Engineer: The target is TsaE, a tRNA threonylcarbamoyladenosine biosynthesis protein from a Lentisphaerota bacterium.

Target sequence: MNIVTPKAFISNSEAATENFASELAQSLPRGSVVTLNGNLGAGKTVFSRGFARGLGILEPVSSPTYTIIQEYCCPDGGYFFHMDLYRISDARSALNFGIDEYLNDPEAWCVIEWPERISEIIPANAIMVELTATDVNSRKITVTAKS

Starting minibinder: SEEREAYEERIERYLERLSARDRETIRAYAARALDPDLSPAERFEEVREGRREAFRIYVEQGNDNAGTVMKIARRLVRSQ

Computed backbone of the complex, before any changes:
Amino acid sequence: MNIVTPKAFISNSEAATENFASELAQSLPRGSVVTLNGNLGAGKTVFSRGFARGLGILEPVSSPTYTIIQEYCCPDGGYFFHMDLYRISDARSALNFGIDEYLNDPEAWCVIEWPERISEIIPANAIMVELTATDVNSRKITVTAKS
Amino acid sequence: SEEREAYEERIERYLERLSARDRETIRAYAARALDPDLSPAERFEEVREGRREAFRIYVEQGNDNAGTVMKIARRLVRSQ
Repeated sequence: MNIVTPKAFISNSEAATENFASELAQSLPRGSVVTLNGNLGAGKTVFSRGFARGLGILEPVSSPTYTIIQEYCCPDGGYFFHMDLYRISDARSALNFGIDEYLNDPEAWCVIEWPERISEIIPANAIMVELTATDVNSRKITVTAKS
Repeated sequence: SEEREAYEERIERYLERLSARDRETIRAYAARALDPDLSPAERFEEVREGRREAFRIYVEQGNDNAGTVMKIARRLVRSQ
């Protein structure tokens, strides 16, 4: 999937959200940073799980709210870093925990939940994903990449 | 090496900004992470566990210095 301009996808199930995220992961080169914007319950963790599956990660994936970062080895090489910045109060604290070193790792895909906590250190070329609930079981997923 | 010694000096400066108990806990994780007798996998596990403890300290006290210690330790483990 080559993302040059905003694209919207309507998902009617968790499985559809996971499949979309999996395909996005397979389309993105190693070193890509993906940000997930959305309210609580918008499907960010479901998306993250699907993304990890697209990279071949079979172990359980849940938001690392209490550890900030969870690292996974991808079976075909490289790493997947899943970040949840919900409890990080500002960019300075994120830097003190080394978030920038993870974001800048050329061997890794990164998925970041709650990126607005550190907007000033998010790479300008990050792939931005917005998740909006449109119904009980439906989500609008909008992917934006700068060209 | 000069680079490793500089990082170890930085670690000590950040440890000094923790309570005595937290300092000893975090120092132990950093020391095991840098222990040449441990495998690379074991050293990264110490980094991960130390970061979990550093995050607890941050949430409870607003003190992120332990996070910086474990960041530097991870950097050193990666360079080995």

Analyst: All the structures and binding outcomes we discuss are computed predictions, not measurements.

Engineer: The first trial is D64E. The binder's D64 sits in a loop, where it touches and hydrogen-bonds to the target's N96. What does a longer acid do?

Analyst: It is predicted to impair binding severely. E64 still touches N96, but trades the hydrogen bond for a salt bridge with target R92. Despite some new contacts elsewhere, binder F55 loses target Y66, and binder Y58 loses target I88 and the S89 backbone. The extra length may shift how these aromatic rings sit.

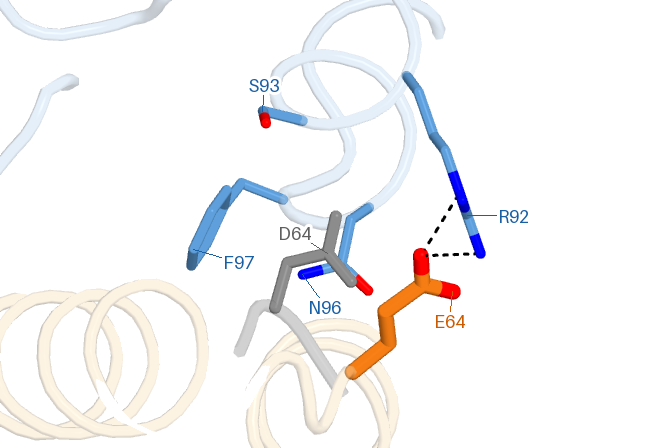
D64E, with the old side chain in gray, the new one in orange, and target R92, S93, N96 and F97 in blue. These views use one predicted model apiece and draw its polar contacts as dashes; the text goes by what most predictions agree on, which may be fewer bonds.

Engineer: Next is R51E+F55W+D64L+R74Q, on the starting design. Both arginines bond to the target's E71 and Y102, F55 lies against its Y66, I68, R87 and F97, and D64 bonds to its N96.

Analyst: By the model, this variant is far less likely to bind, and it has no reliable placement on the target. Putting an acid near target E71 while removing both arginines is a plausible cause, though no mutation is isolated.

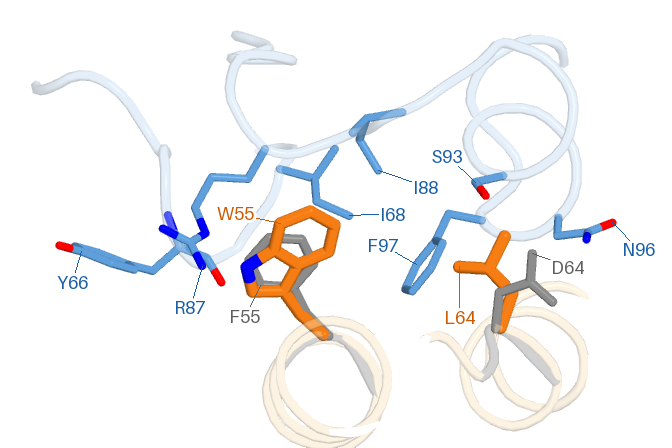
F55W and D64L overlaid on the parent's pose, near target Y66, I68, R87, N96 and F97.

Engineer: What about R52D? In the parent, still the starting design, R52 on helix 3 rests against target T67.

Analyst: That is predicted to improve binding, so it becomes the parent. D52 keeps the contact and adds a hydrogen bond to T67. Binder R51 now lies against target I68 and I69, and binder F55 reaches T67. A short hydrogen-bond acceptor may let the helix settle better than a bulky arginine does.

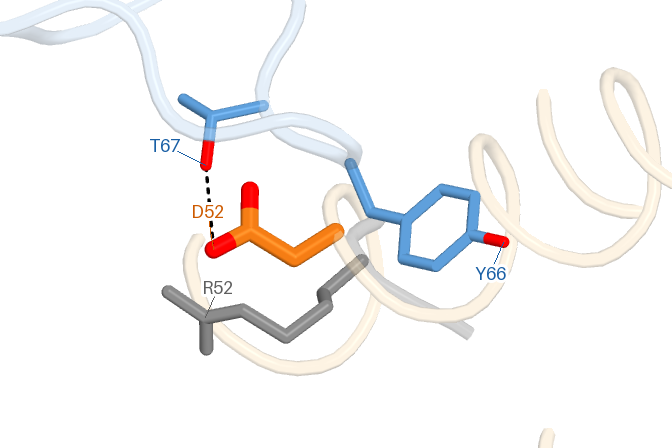
R52D beside target Y66 and T67.

Engineer: Then R51W+F55K+E60L+R74F. R51 and R74 pair with target E71, F55 covers the patch around target I68 and F97, and E60 hydrogen-bonds to target Y66.

Analyst: Predicted binding is greatly impaired, with no trustworthy complex to inspect. My inference is a chemical mismatch: aromatic rings replace the charges facing an acid, and a charge replaces the ring facing a largely hydrophobic patch.

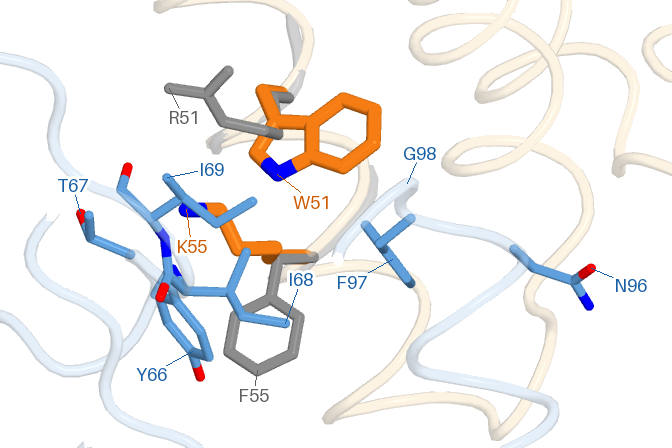
F55K and R51W overlaid on the parent's pose, with target Y66, I68, I69 and F97.

Engineer: How does D52L+K71Q+R74Y+R78K fare? D52 bonds to target T67. On helix 4, K71 bonds to the target's L95 backbone, R74 to its E71 and Y102, and R78 to its D105.

Analyst: The model makes it much less likely to bind and cannot place it with confidence. Helix 4 loses positive charge opposite the target's E71, E101 and D105, which may matter, but so may losing D52.

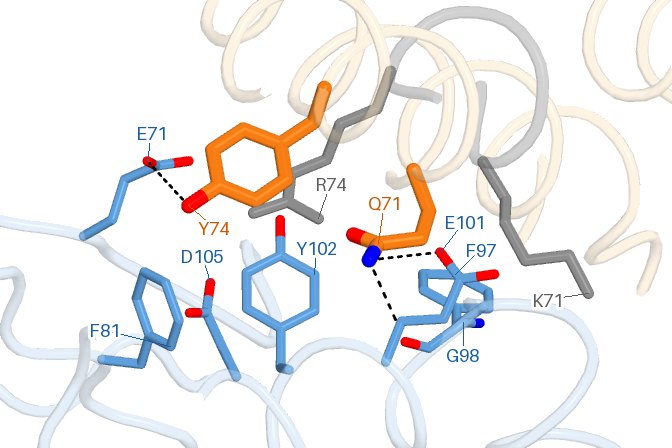
K71Q and R74Y with target E71, F97, E101, Y102 and D105.

Engineer: Consider R51I+R56H+D64L+K71R. R51 bonds to the target's I69 backbone, E71 and Y102. R56 touches its Y66, D64 bonds to its S93 and N96, and K71 lies along its N96, F97 and G98.

Analyst: This is predicted to impair binding sharply, and the binder's position is uncertain. Isoleucine and leucine cannot make the side-chain hydrogen bonds of R51 and D64, which could explain it. We can't tell whether K71R alone would be tolerated.

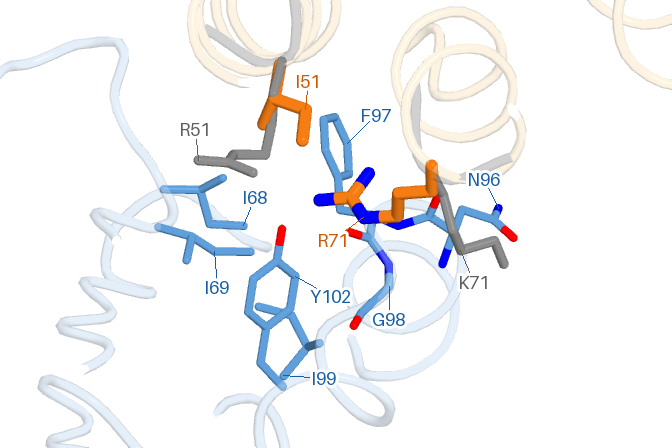
K71R and R51I overlaid on the parent's pose, near target I68, I69, N96, F97 and Y102.

Engineer: And F44R? The binder's F44 is on helix 3, with no persistent target contact.

Analyst: Predicted binding is about the same, and the parent stays. R44 finds no lasting partner either, probably why such a different side chain matters so little.

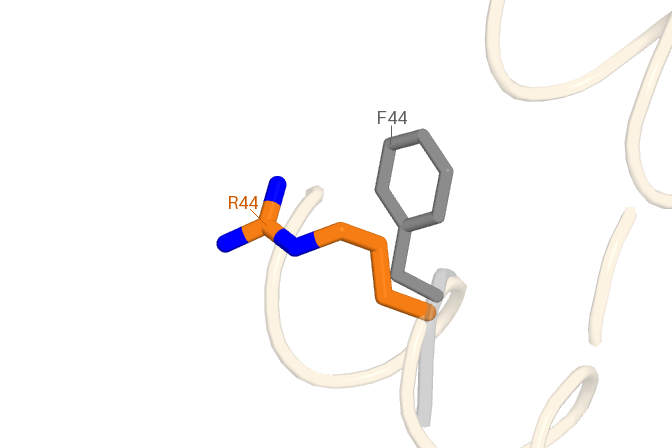
F44R, with no target residue near enough to draw.

Engineer: R10E reverses a charge on binder helix 1, where R10 also lacks a stable contact with the target.

Analyst: The variant is about as likely to bind as the parent, by the model, and isn't kept. E10 doesn't engage the target, so the charge here seems unimportant to the interface.

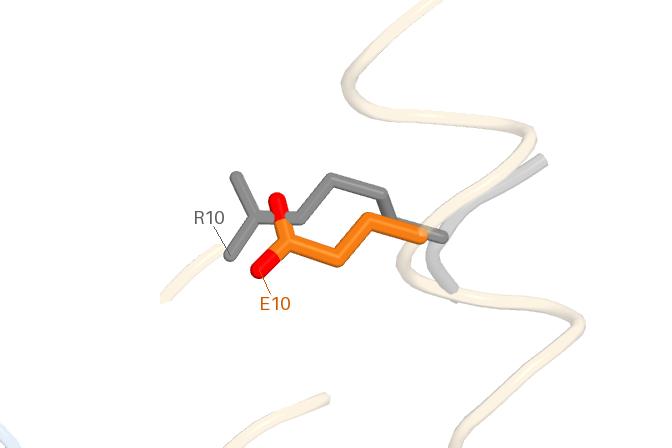
R10E, with no target residue within drawing range.

Engineer: What happens with E9R+E24A+Q61E+T68V? Of these binder residues, only T68 on helix 4 consistently meets the target, hydrogen-bonding to the N96 backbone through both its own backbone and its side chain.

Analyst: Together they are predicted to improve binding, and all four join R52D in the parent. V68 keeps the backbone bond and rests against N96, while binder R78 gains contact with target Y79. Valine has threonine's branched shape without the hydroxyl, so nonpolar contact may suit this spot. The other mutations could contribute through helix stability or overall charge, so the credit belongs to the set.

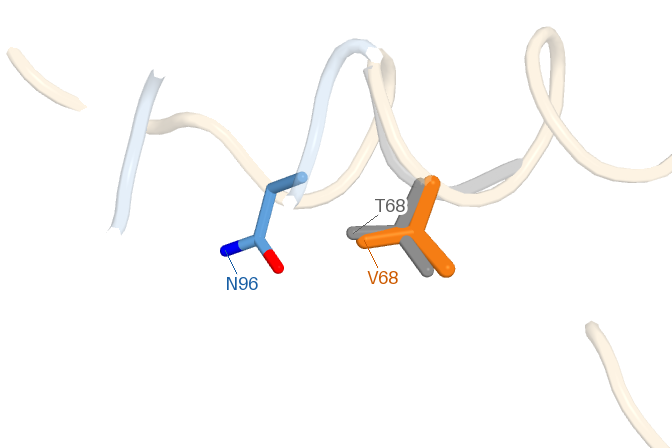
T68V beside target N96.

Engineer: Now F55M+Y58H+V59E+R74G. F55 and Y58 share the target's I88 and F97, Y58 also bonds to its S89, V59 touches its Y66 and R87, and R74 bonds to its E71 and Y102.

Analyst: Binding is far less likely, by the model. M55 keeps only target R87 and F97, H58 only F97, and G74 just grazes Y102. Binder D52 also loses target T67. E59 gains a salt bridge with R87, but that apparently cannot make up for the lost aromatic surface and arginine.

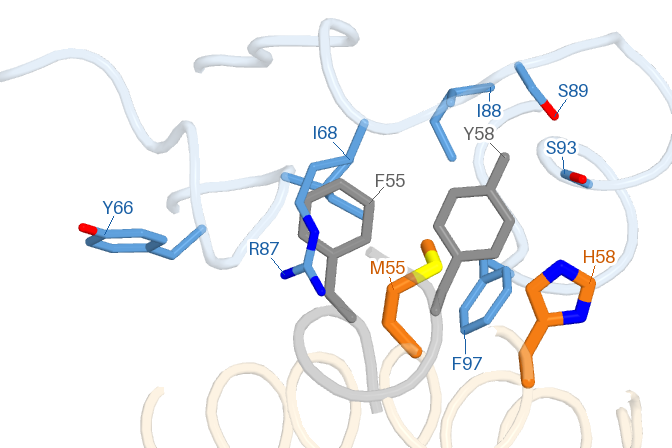
F55M and Y58H with target Y66, I68, R87, I88, S89 and F97.

Engineer: Take R51K+V59F+K71S+R74Y. The arginines pair with the target's E71, V59 sits against its Y66 and R87, and K71 reaches its L95 backbone.

Analyst: The prediction is strongly impaired binding, without a dependable pose. Lysine keeps R51's charge but lacks the branched guanidinium that can bridge several partners. That may contribute, alongside the charges lost from helix 4 and the added bulk at binder position 59.

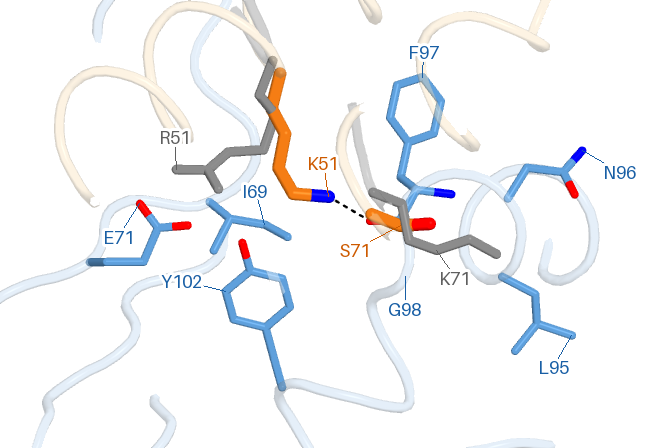
R51K and K71S with target I69, E71, L95, F97 and Y102.

Engineer: What of R51L+R56F+V59A+G67R? R51 bonds to target I69, E71 and Y102, R56 and V59 touch target Y66, and G67 only brushes target N96 and F97.

Analyst: It is much less likely to bind, by the model, and no clear arrangement emerges. Leucine cannot supply R51's polar bonds, and an arginine at binder position 67 may crowd the target's loop, though neither change is tested alone.

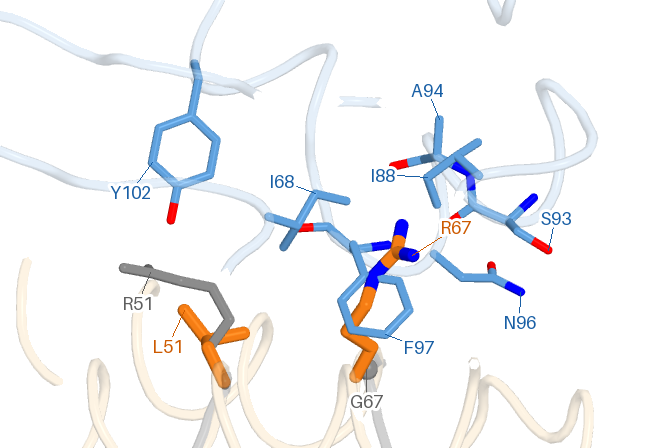
R51L and G67R overlaid on the parent's pose, with target I68, N96, F97 and Y102.

Engineer: Another trial is D52M+A54P+Y58K+D64N. D52 bonds to target T67, A54 and Y58 lie against target F97, and D64 engages target R92, S93 and N96.

Analyst: These mutations are predicted to impair binding heavily, leaving no credible contacts to read. Proline may disrupt helix 3, lysine removes a ring from the hydrophobic patch, and asparagine lacks the charge to pair with R92. Any of these could contribute.

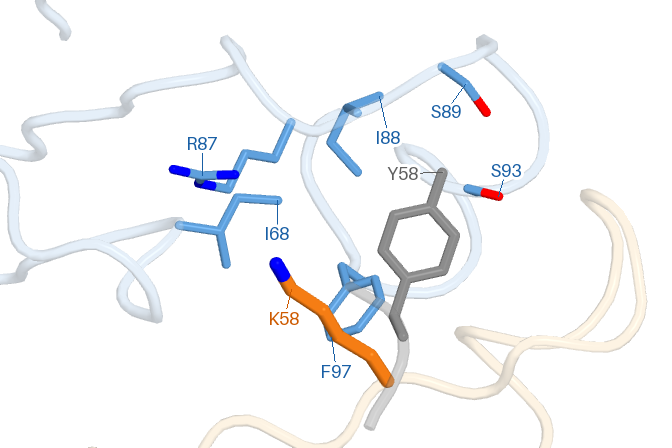
Y58K overlaid on the parent's pose, near target I88, S89, S93 and F97.

Engineer: And F55W+E60D+D64E+R75H? F55 covers the patch around target I68 and F97, E60 bonds to target Y66, D64 to target R92, S93 and N96, and R75 pairs with target E101.

Analyst: By the model it is less likely to bind, so the parent stays. W55 keeps the patch and adds a hydrogen bond to the target's T65 backbone, and both acids keep their partners. However, H75 loses E101, and binder R51 and D52 lose target I68 and T67, respectively. The missing salt bridge may be responsible, as may D64E, which was unfavorable alone.

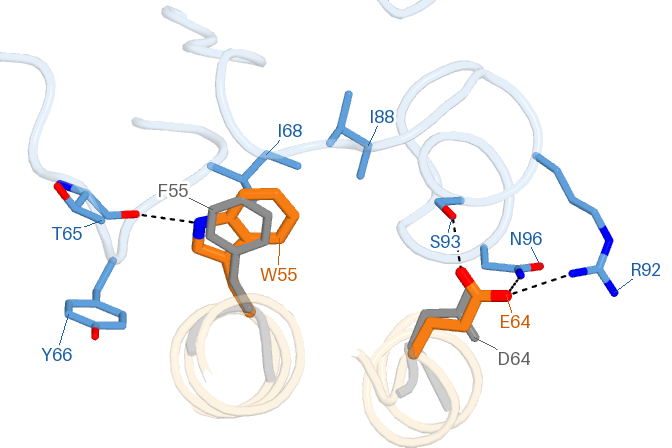
F55W and D64E with target T65, Y66, I68, R92, S93 and N96.

Engineer: What does Y58L do alone? Y58, on helix 3, lies against target I88, S93 and F97 and hydrogen-bonds to the backbone and side chain of target S89.

Analyst: It is predicted to impair binding drastically, and the binder has no convincing placement. Leucine is hydrophobic but shorter, with neither ring nor hydroxyl. The site probably needs tyrosine's reach, flat surface or hydrogen bonding, though this trial doesn't separate them.

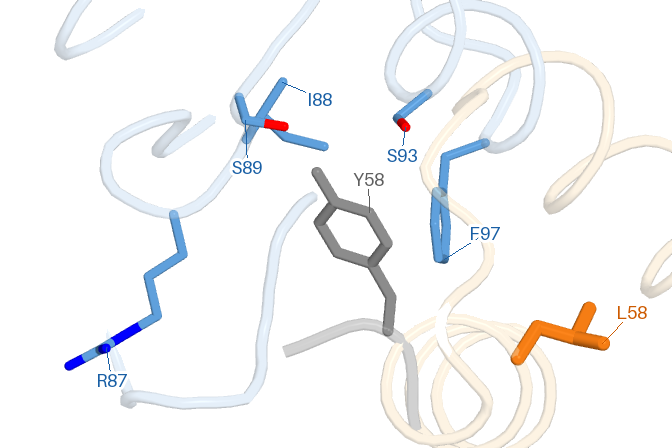
Y58L overlaid on the parent's pose, with target R87, I88, S89, S93 and F97.

Engineer: How about R56A? R56, also on helix 3, leans on target Y66.

Analyst: Predicted binding is essentially unchanged, and the parent is retained. A56 still touches Y66, so the long side chain seems dispensable. Binder D52 loses target T67, and binder R74 loses its salt bridge with target E71. Neither contact therefore looks essential, and R52D may owe some of its benefit to removing arginine.

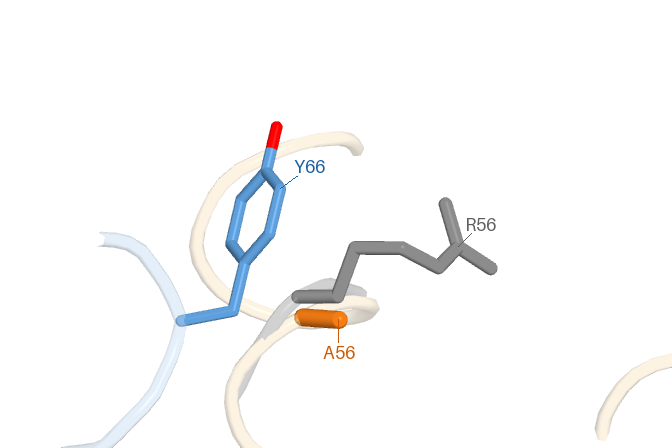
R56A beside target Y66.

Engineer: Which design comes out best overall?

Analyst: The one carrying E9R+E24A+R52D+Q61E+T68V. By the model it is far more likely to bind than the start, and its interface is confidently predicted.

Its sequence is: SEEREAYERRIERYLERLSARDRATIRAYAARALDPDLSPAERFEEVREGRDEAFRIYVEEGNDNAGVVMKIARRLVRSQ

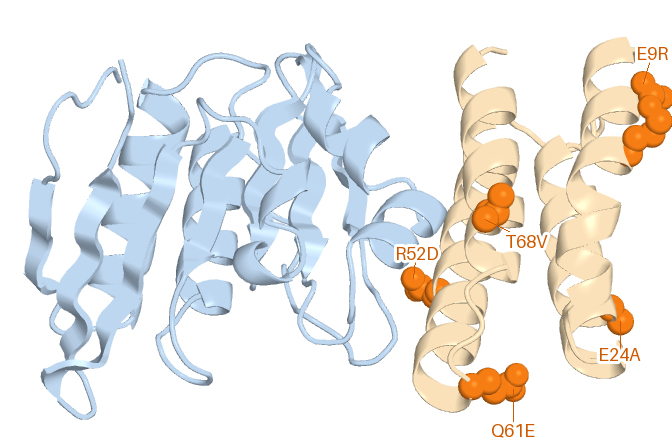
The whole final complex, with the target in pale blue, the binder in pale orange, and side chains that differ from the start as orange spheres.

Engineer: So what does this target want from a binder?

Analyst: The predictions favor aromatic side chains on helix 3: F55 and Y58 over the target's I88 and F97, with the tyrosine bonding to its S89. Beside them, they favor R51 bridging target I69, E71 and Y102, and aspartate over arginine at position 52, facing target T67. In the binder's loop, the short D64 suits target R92, S93 and N96. On helix 4, V68 meets target N96, while the basic K71, R74, R75 and R78 face the acidic surface of target E71, E101 and D105.

Single mutations argue against leucine at binder position 58 and glutamate at 64. Combined mutations suggest, less directly, avoiding replacement of R51, loss of the ring at 55, proline in helix 3, bulk at 67 and loss of positive charge from helix 4. Binder positions 10, 44 and 56 accept the substitutions tried with little change in predicted binding.